# Editing a nanobody against dTDP-4-dehydrorhamnose 3,5-epimerase

The target is dTDP-4-dehydrorhamnose 3,5-epimerase from the TACK group.

Target sequence: MIFTETPLKDVFVIEIKKLTDERGFFARSWDKKIFEQNKLNSNLVQCNISFNAKKGTIRGMHFQKAPHEESKLVRCVKGSVYEVAVDLRVDSKTYLQWFGITLSSENLKMLYVPEGFALGFQTLEDNTELFYQMSHEYVPQSSNGIRWNDPKLNICWPLTPTIISEKDKQLQFVK

Starting nanobody, numbered sequentially along the chain: EVQLVESGGGLVQAGGSLRLSCVASGISINDGPMAWYRQPPGNERDWVATIVLERSAYADSVKGRFTVSRDNAKNTLYLQMNSLEPEDTATYYCWDEPALIWGQGTLVTVSS

In silico complex, binder last:
């Protein structure tokens, strides 16, 4: 695994190493000990599947409030997305900056996002499926978010949005 | 062998304009998103502008004054900077998202 820090502090792109032969390839996509050695949160509490039928679908920007903050490891298992993280840690050197990356079944890249970030995505293909791991369980009363089109953030979404839930459309702007 | 090389920086008076270039070699820039960042003296790198496909977005501090663009045939990313202010003084870096690499930076100094 190759860990590259993004322009956002403590956010990493993780690239897998393929072991290729005539059948295809094998790759380790997560390893607790390697994450610990790289000082990333290696708690694996819940894993989720997000299936999105339409290209241009936006979900986000989501996070959980203290004391139920989570880190996430996100990969795309079918199709492709533009995955976006926003730094919400008020004392961070990258506070209110965002970073986006294309995750796809072809590039096999993963995005690691620690606690204190909001996370969202836009699908770039129909029938796109994400798999992601969380370091904390979902706690509905701690669920929170910021709006995908917040004018302070100026996130550059690749496509005109096609589907956004009413809940996500009504999320607050960053204060 | 794979690298990004910025150029076009220099000294300019407030209200002036500069055009920065970022030439890629060993990779193709039409493979994905690219961005400009800047590092003011004694500070951290701040986001300036991003281009994704045919869309672009800007930090509030530069919106309306700066324009990001690219020429895929020349494998070059551009930043047109107009109405420059002393606060725009920084080393400007280009970032290629697919390759996860930075350029070496080009210094822009805006005098009052």
């Amino acid at each position: 695994m190759i860990f590259t820090e993004t322009p956002l502090k403590d956010v990493f792109v993780i690239e897998i190493k393929k072991l290729t032969d005539e059948r295809g390839f094998f790759a380790r996509s997560w390893d607790k000990k390697i994450f610990e050695q790289n000082k990333l949160n290696s708690n694996l509490v819940q894993c989720n599947i997000s299936f999105n039928a339409k290209k241009g679908t936006i979900r986000g920007m989501h996070f959980q409030k203290a004391p139920h903050e989570e880190s996430k490891l996100v990969r795309c298992v079918k199709g492709s997305v533009y995955e976006v993280a926003v730094d919400l840690r008020v004392d961070s050197k990258t506070y209110l900056q965002w970073f986006g990356i294309t995750l796809s079944s072809e590039n096999l890249k993963m995005l690691y996002v620690p606690e204190g970030f909001a996370l969202g995505f836009q699908t770039l293909e129909d029938n796109t499926e994400l798999f992601y791991q969380m370091s904390h369980e979902y706690v509905p009363q701690s669920s929170n978010g910021i709006r995908w089109n917040d004018p302070k953030l100026n996130i550059c979404w690749p496509l005109t949005p096609t589907i956004i839930s009413e809940k996500d459309k009504q999320l607050q702007f960053v204060k | 062998e794979v690298q990004l090389v910025e150029s076009g920086g220099g000294l300019v008076q407030a209200g002036g304009s500069l055009r920065l270039s970022c030439v890629a070699s060993g990779i193709s820039i039409n493979d994905g998103p690219m961005a400009w960042y800047r590092q003011p003296p004694g500070n951290e790198r701040d986001w300036v502008a991003t281009i994704v496909l045919e869309r672009s977005a800007y930090a509030d501090s530069v919106k309306g004054r700066f324009t990001v663009s690219r020429d895929n045939a020349k494998n070059t990313l551009y930043l047109q900077m107009n109405s420059l202010e002393p606060e725009d003084t920084a080393t400007y870096y280009c970032w290629d998202e697919p390759a996860l690499i930075w350029g070496q930076g080009t210094l822009v100094t805006v005098s009052s």

All structures and effects described here come from a structure prediction model, not from measurement, and real binding may differ.

1. The first design makes the edit E54->G in the nanobody's CDR2, where the glutamate has no consistent contact with the target. Predicted affinity increases, and this becomes the running best. The glycine has no lasting partner either, so contacts do not explain the gain. It may let the loop turn more easily, or losing the charge may help.

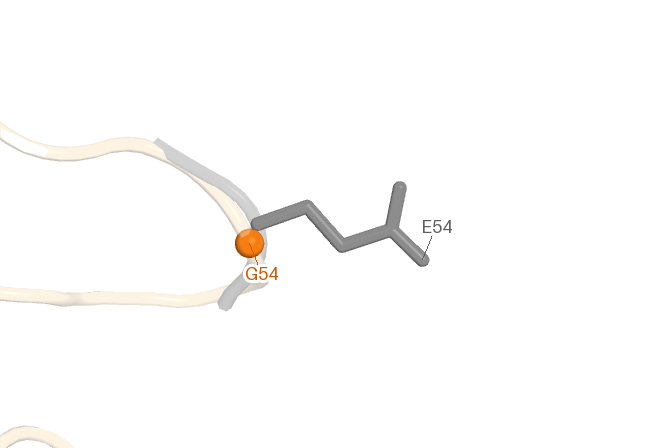
The E54->G site, with no target residue near enough to draw; close-ups show the old side chain in gray, the new one in orange and target residues in blue. Only one of the repeated predictions is pictured each time, with dashes for its possible hydrogen bonds; the text counts only contacts that most of the models share.

2. In CDR3, E97->S replaces a glutamate that lies against target I101 and hydrogen-bonds to the backbone of target T102. Predicted affinity is higher, and the edit joins G54 in the running best. The serine only grazes target F99, G100, I101 and K109, while binder P33 gains contact with target Y82 and binder T50 loses target C156. A smaller residue probably lets the nanobody settle more comfortably against this strand, outweighing the lost hydrogen bond.

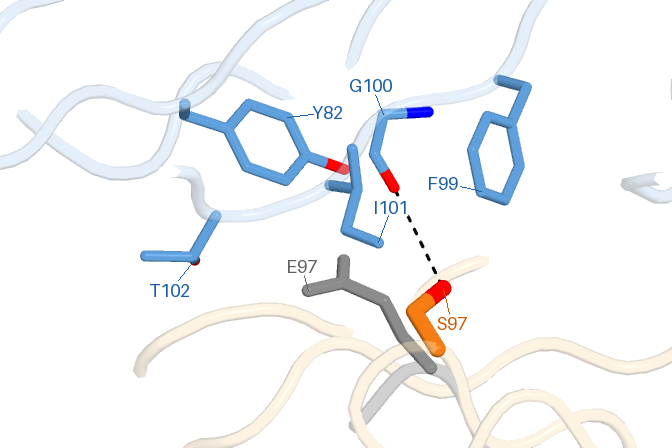
E97->S with target Y82, F99, G100, I101 and T102.

3. S56->T adds a methyl group to a CDR2 serine that just brushes target C156. Predicted affinity is about the same, so the running best stands. The threonine is equally peripheral. Binder R45 gains a backbone hydrogen bond to target Q97 and binder T50 regains target C156, with no evident benefit.

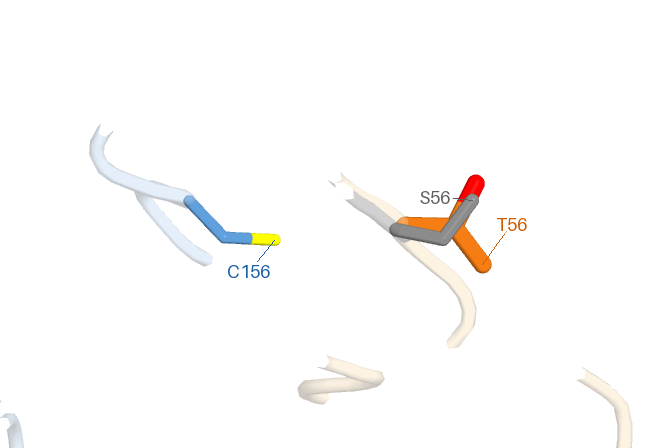
S56->T beside target C156.

4. Next door, A57->G removes a methyl group that rests on target C156. Predicted affinity hardly moves, and the alanine stays. Glycine keeps only a glancing contact with the cysteine, which suggests that this methyl contributes little.

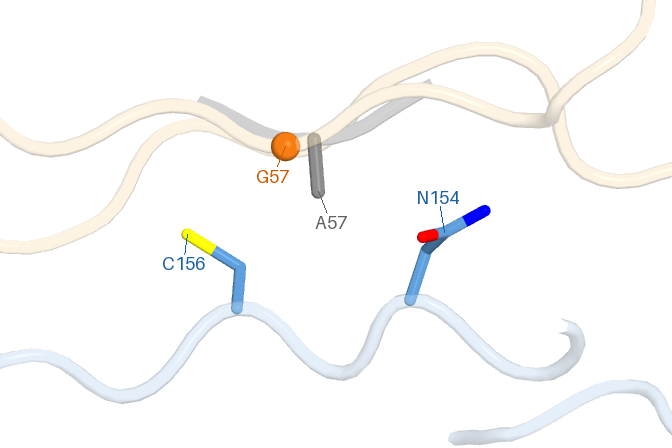
A57->G with target N154 and C156.

5. A57->S puts a hydroxyl on that same side chain against target C156. Again predicted affinity is essentially unchanged, and the edit is not kept. The serine preserves the cysteine contact and hydrogen-bonds to the backbone of target N154. The new bond may only repay the cost of taking the hydroxyl out of water.

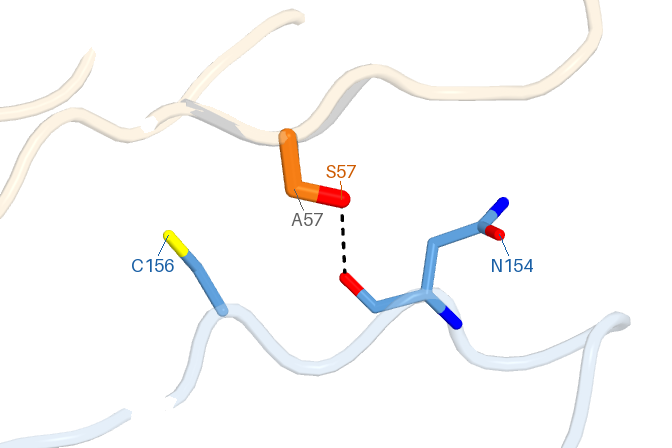
A57->S with target N154 and C156.

6. R55->W replaces a CDR2 arginine that lies along target P158 and L159, hydrogen-bonding to target T160 and to the backbone of W157 and L159. Predicted affinity decreases sharply, and the running best keeps its arginine. The design cannot be placed reliably on the target, so there are no new contacts to read. Perhaps the rigid indole cannot fit along a loop that a flexible side chain can follow.

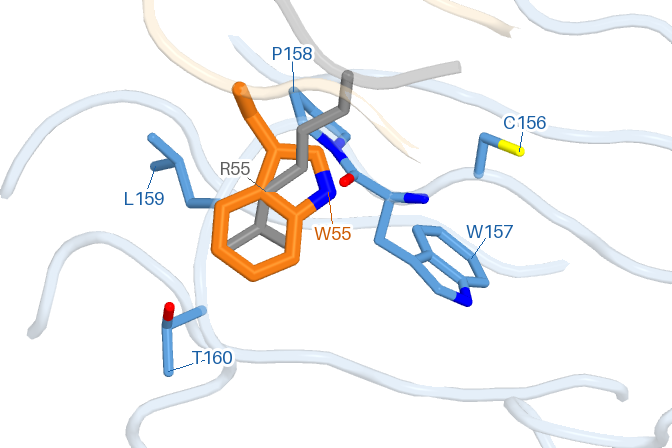
R55->W beside the target loop from C156 to T160.

7. In CDR3, L100->Y changes a leucine seated on the target's strand residues T4, V13 and E15. Predicted affinity is far lower, and the edit is dropped. No dependable binding arrangement emerges. A plausible reading is that the longer, flat tyrosine is too large for the place the leucine occupies.

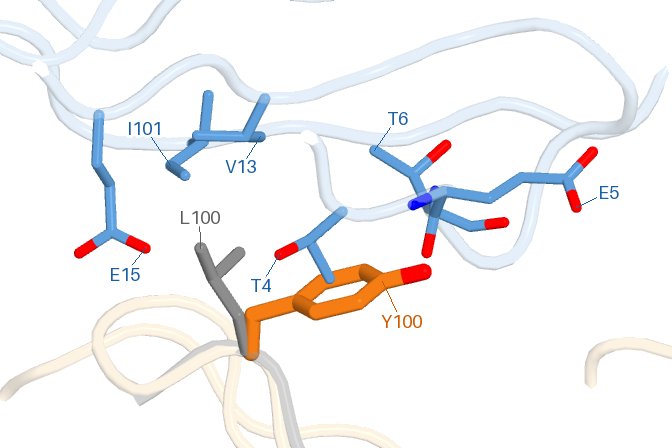
L100->Y laid onto the earlier design's pose, with target T4, E5, T6, V13, E15 and I101.

8. R55->V puts a short, branched side chain in place of the arginine that reaches along target W157 to T160. Predicted affinity holds about level, leaving the running best as it is. Valine sits against target C156 and P158, binder T50 also meets C156, and binder R45 gains a backbone hydrogen bond to target Q97. The arginine's hydrogen bonds thus seem replaceable, and the trouble with tryptophan is more likely its shape and bulk.

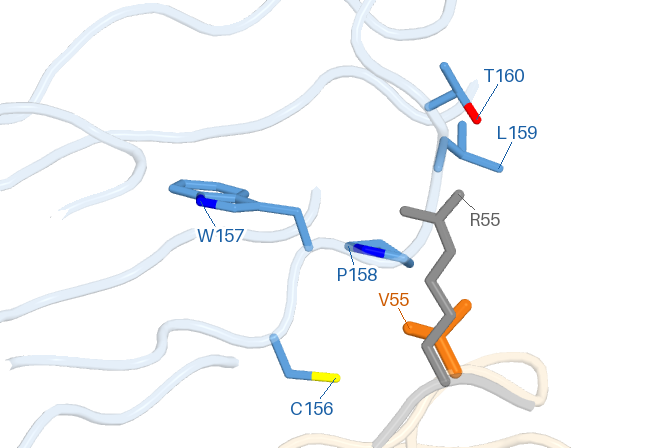
R55->V beside the target loop from C156 to T160.

9. L53->F enlarges a CDR2 leucine that leans on target P158. There is no appreciable change in predicted affinity, and the leucine is retained. The ring keeps the proline contact and also reaches target L124. There appears to be room here, but little reward for filling it.

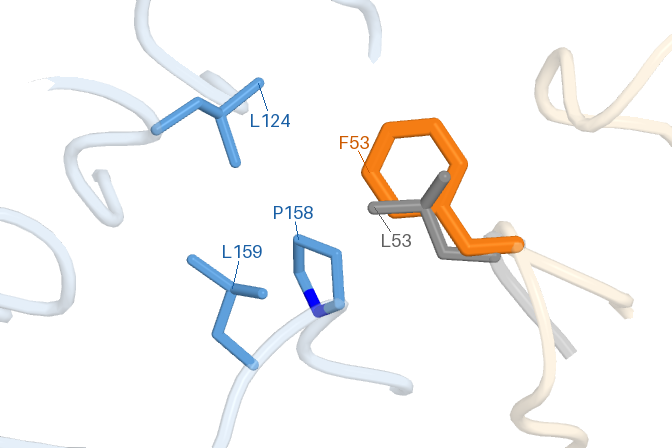
L53->F with target L124, P158 and L159.

10. S97->M lengthens the CDR3 serine that skims target F99, G100, I101 and K109. Predicted affinity decreases steeply, so serine stays. Methionine makes fuller contact with F99, G100 and I101, but more contact need not mean a better fit. Its bulk may hold CDR3 away from the strand, without the hydrogen bond that could partly compensate for the original glutamate's length.

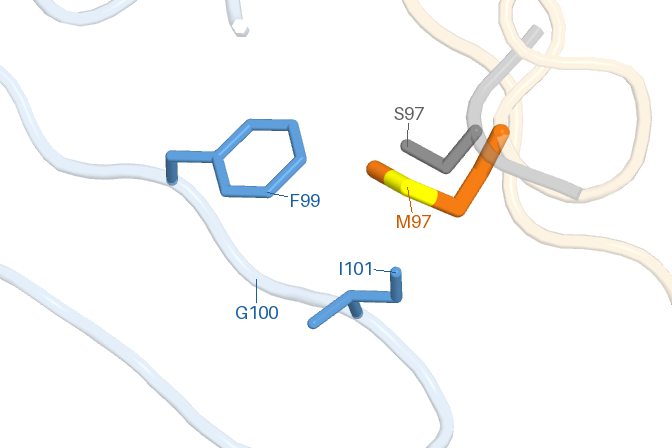
S97->M with target F99, G100 and I101.

11. Y58->E changes a CDR2 residue that hydrogen-bonds through its backbone to target N154. Predicted affinity is similar, and the edit is set aside. That bond survives, as a main-chain bond can. Binder D60 and K63 lose their hydrogen bonds to N154, while binder R55 loses its bond to the target W157 backbone and settles against target T160. These polar contacts seem able to shift at little net cost.

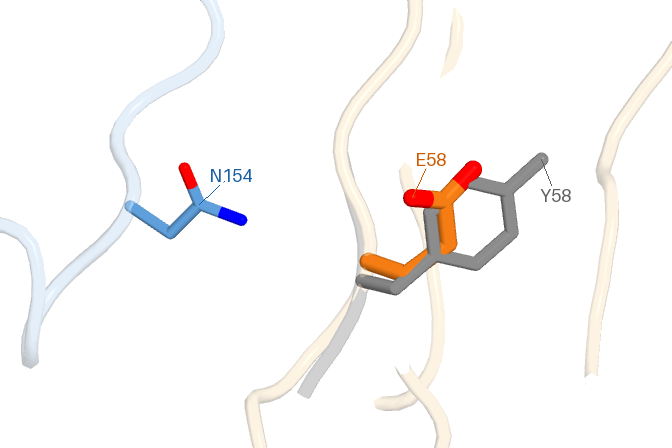
Y58->E beside target N154.

12. S97->Y brings an aromatic ring to the serine position that lightly touches target F99, G100, I101 and K109. The design has much lower predicted affinity and is not carried forward. Its placement on the target is too uncertain to assign contacts. Taken with glutamate and methionine, tyrosine points to a tight space that suits a small residue.

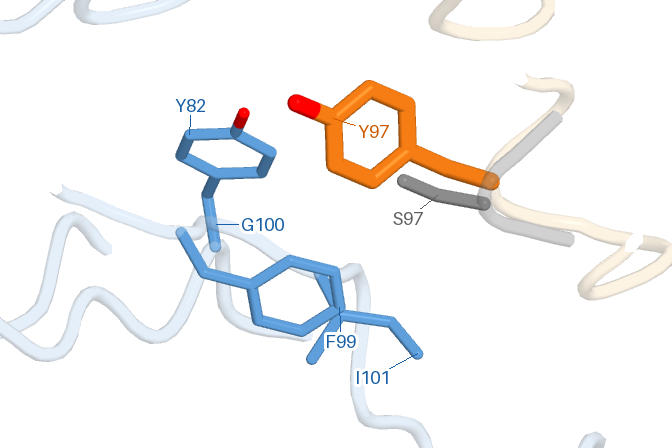
S97->Y with target Y82, F99, G100 and I101.

13. In CDR1, P33->Q replaces a proline resting against target Y82. Predicted affinity stays roughly where it is, and so the proline remains. Glutamine gives up the tyrosine contact and hydrogen-bonds to target T102, apparently an even trade of a nonpolar contact for a polar one.

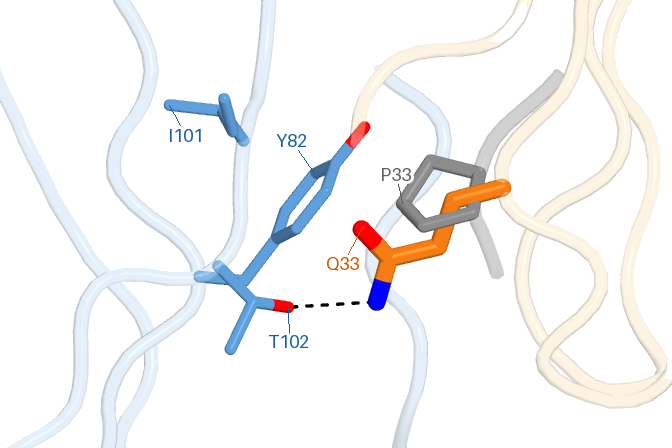
P33->Q with target Y82, I101 and T102.

14. V52->Y enlarges a CDR2 valine nestled among target Y82, C156 and P158. With predicted affinity little changed, the running best keeps valine. The tyrosine holds Y82 and P158 and hydrogen-bonds to target T102, but lets go of C156. Binder T50 picks up that cysteine, and binder R55 loses its bond to the target W157 backbone. The gains and losses probably cancel.

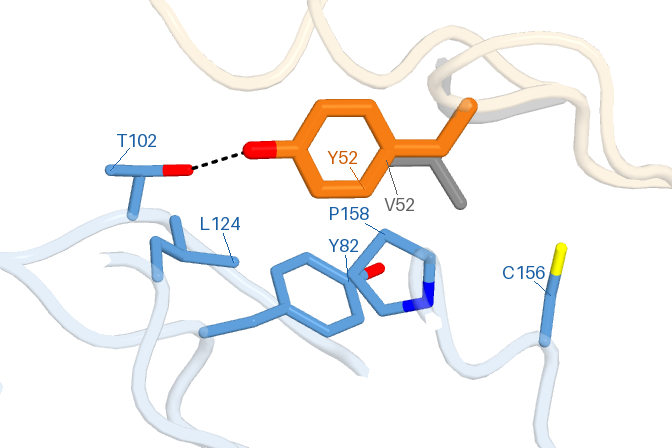
V52->Y with target Y82, T102, L124, C156 and P158.

15. L100->V shortens the CDR3 leucine that spans target T4, V13 and E15. Predicted affinity decreases, and leucine is kept. Valine still meets T4 and V13 but no longer reaches E15. Since tyrosine costs even more, this patch seems to prefer an aliphatic side chain of about leucine's length.

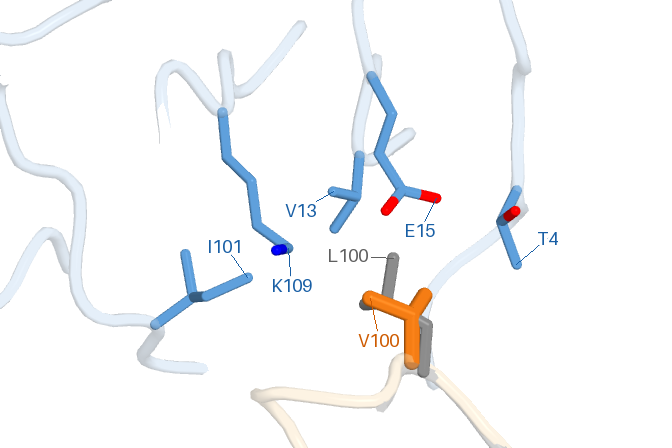
L100->V with target T4, V13, E15, I101 and K109.

16. S56->F places a large ring where the CDR2 serine makes faint contact with target C156. Predicted affinity is comparable, and the running best is unchanged. Phenylalanine engages the cysteine no more closely, and binder R55 loses its bond to the target W157 backbone. As with threonine, the side chain probably points mostly away from the interface.

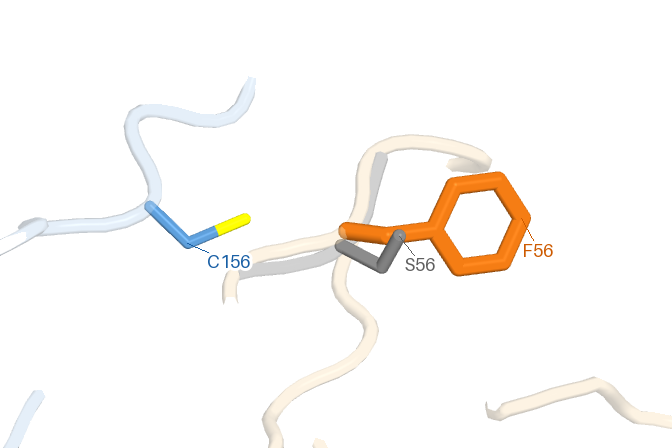
S56->F beside target C156.

17. T50->I makes a CDR2 threonine that sits against target W98 larger and wholly nonpolar. Predicted affinity is lower, and the edit is discarded. Isoleucine touches both W98 and target C156, but binder W47 loses its backbone hydrogen bond to target Q97, and binder D60 and K63 lose their bonds to target N154. The extra bulk may displace the neighboring framework. Those N154 bonds also vanish with Y58->E at no clear cost, so their loss alone is unlikely to be the cause.

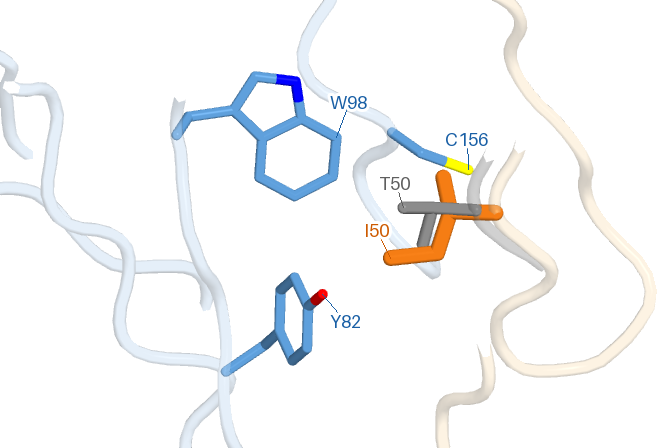
T50->I with target Y82, W98 and C156.

The best design overall is the second, carrying E54->G and E97->S. Its predicted affinity is higher than that of the starting nanobody, and its interface is modelled with confidence.

Final sequence: EVQLVESGGGLVQAGGSLRLSCVASGISINDGPMAWYRQPPGNERDWVATIVLGRSAYADSVKGRFTVSRDNAKNTLYLQMNSLEPEDTATYYCWDSPALIWGQGTLVTVSS

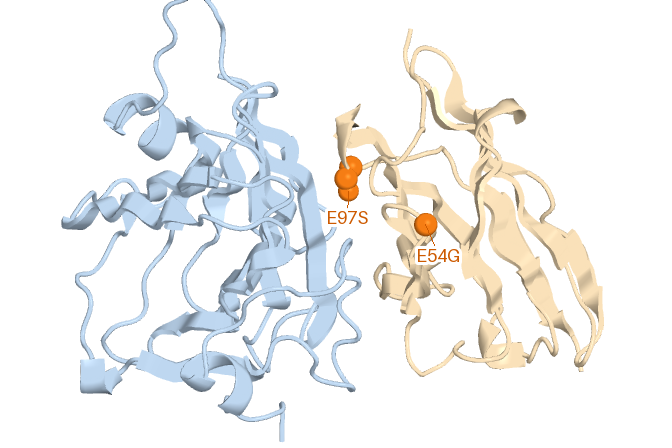
The whole final complex, with the target in pale blue, the nanobody in pale orange and the side chains that differ from the start as orange spheres.

The predictions favor a broad interface shared by framework and loops. Binder Y37, W95 and W102 gather on target P7, with W95 also covering target F99. Binder W47 lies on target W98 and N154, binder E44 forms a salt bridge with target K93, and the backbone of binder P98 bonds to target K109. None of these positions is edited, so their importance is inferred from contacts alone. Binder V52, L53, R55 and A57 cover the target loop around C156 and P158.

Among the edited binder positions, the predictions favor glycine over glutamate at 54, a small serine at 97 facing the target's F99 to I101 strand, leucine at 100, and threonine over isoleucine at 50. Position 55 accepts arginine or valine, and positions 33, 52, 53, 56, 57 and 58 tolerate the residues tried without a gain in predicted affinity. The predictions weigh against shortening 100 to valine, and most heavily against added bulk where space appears tight: methionine or tyrosine at 97, tyrosine at 100 and tryptophan at 55.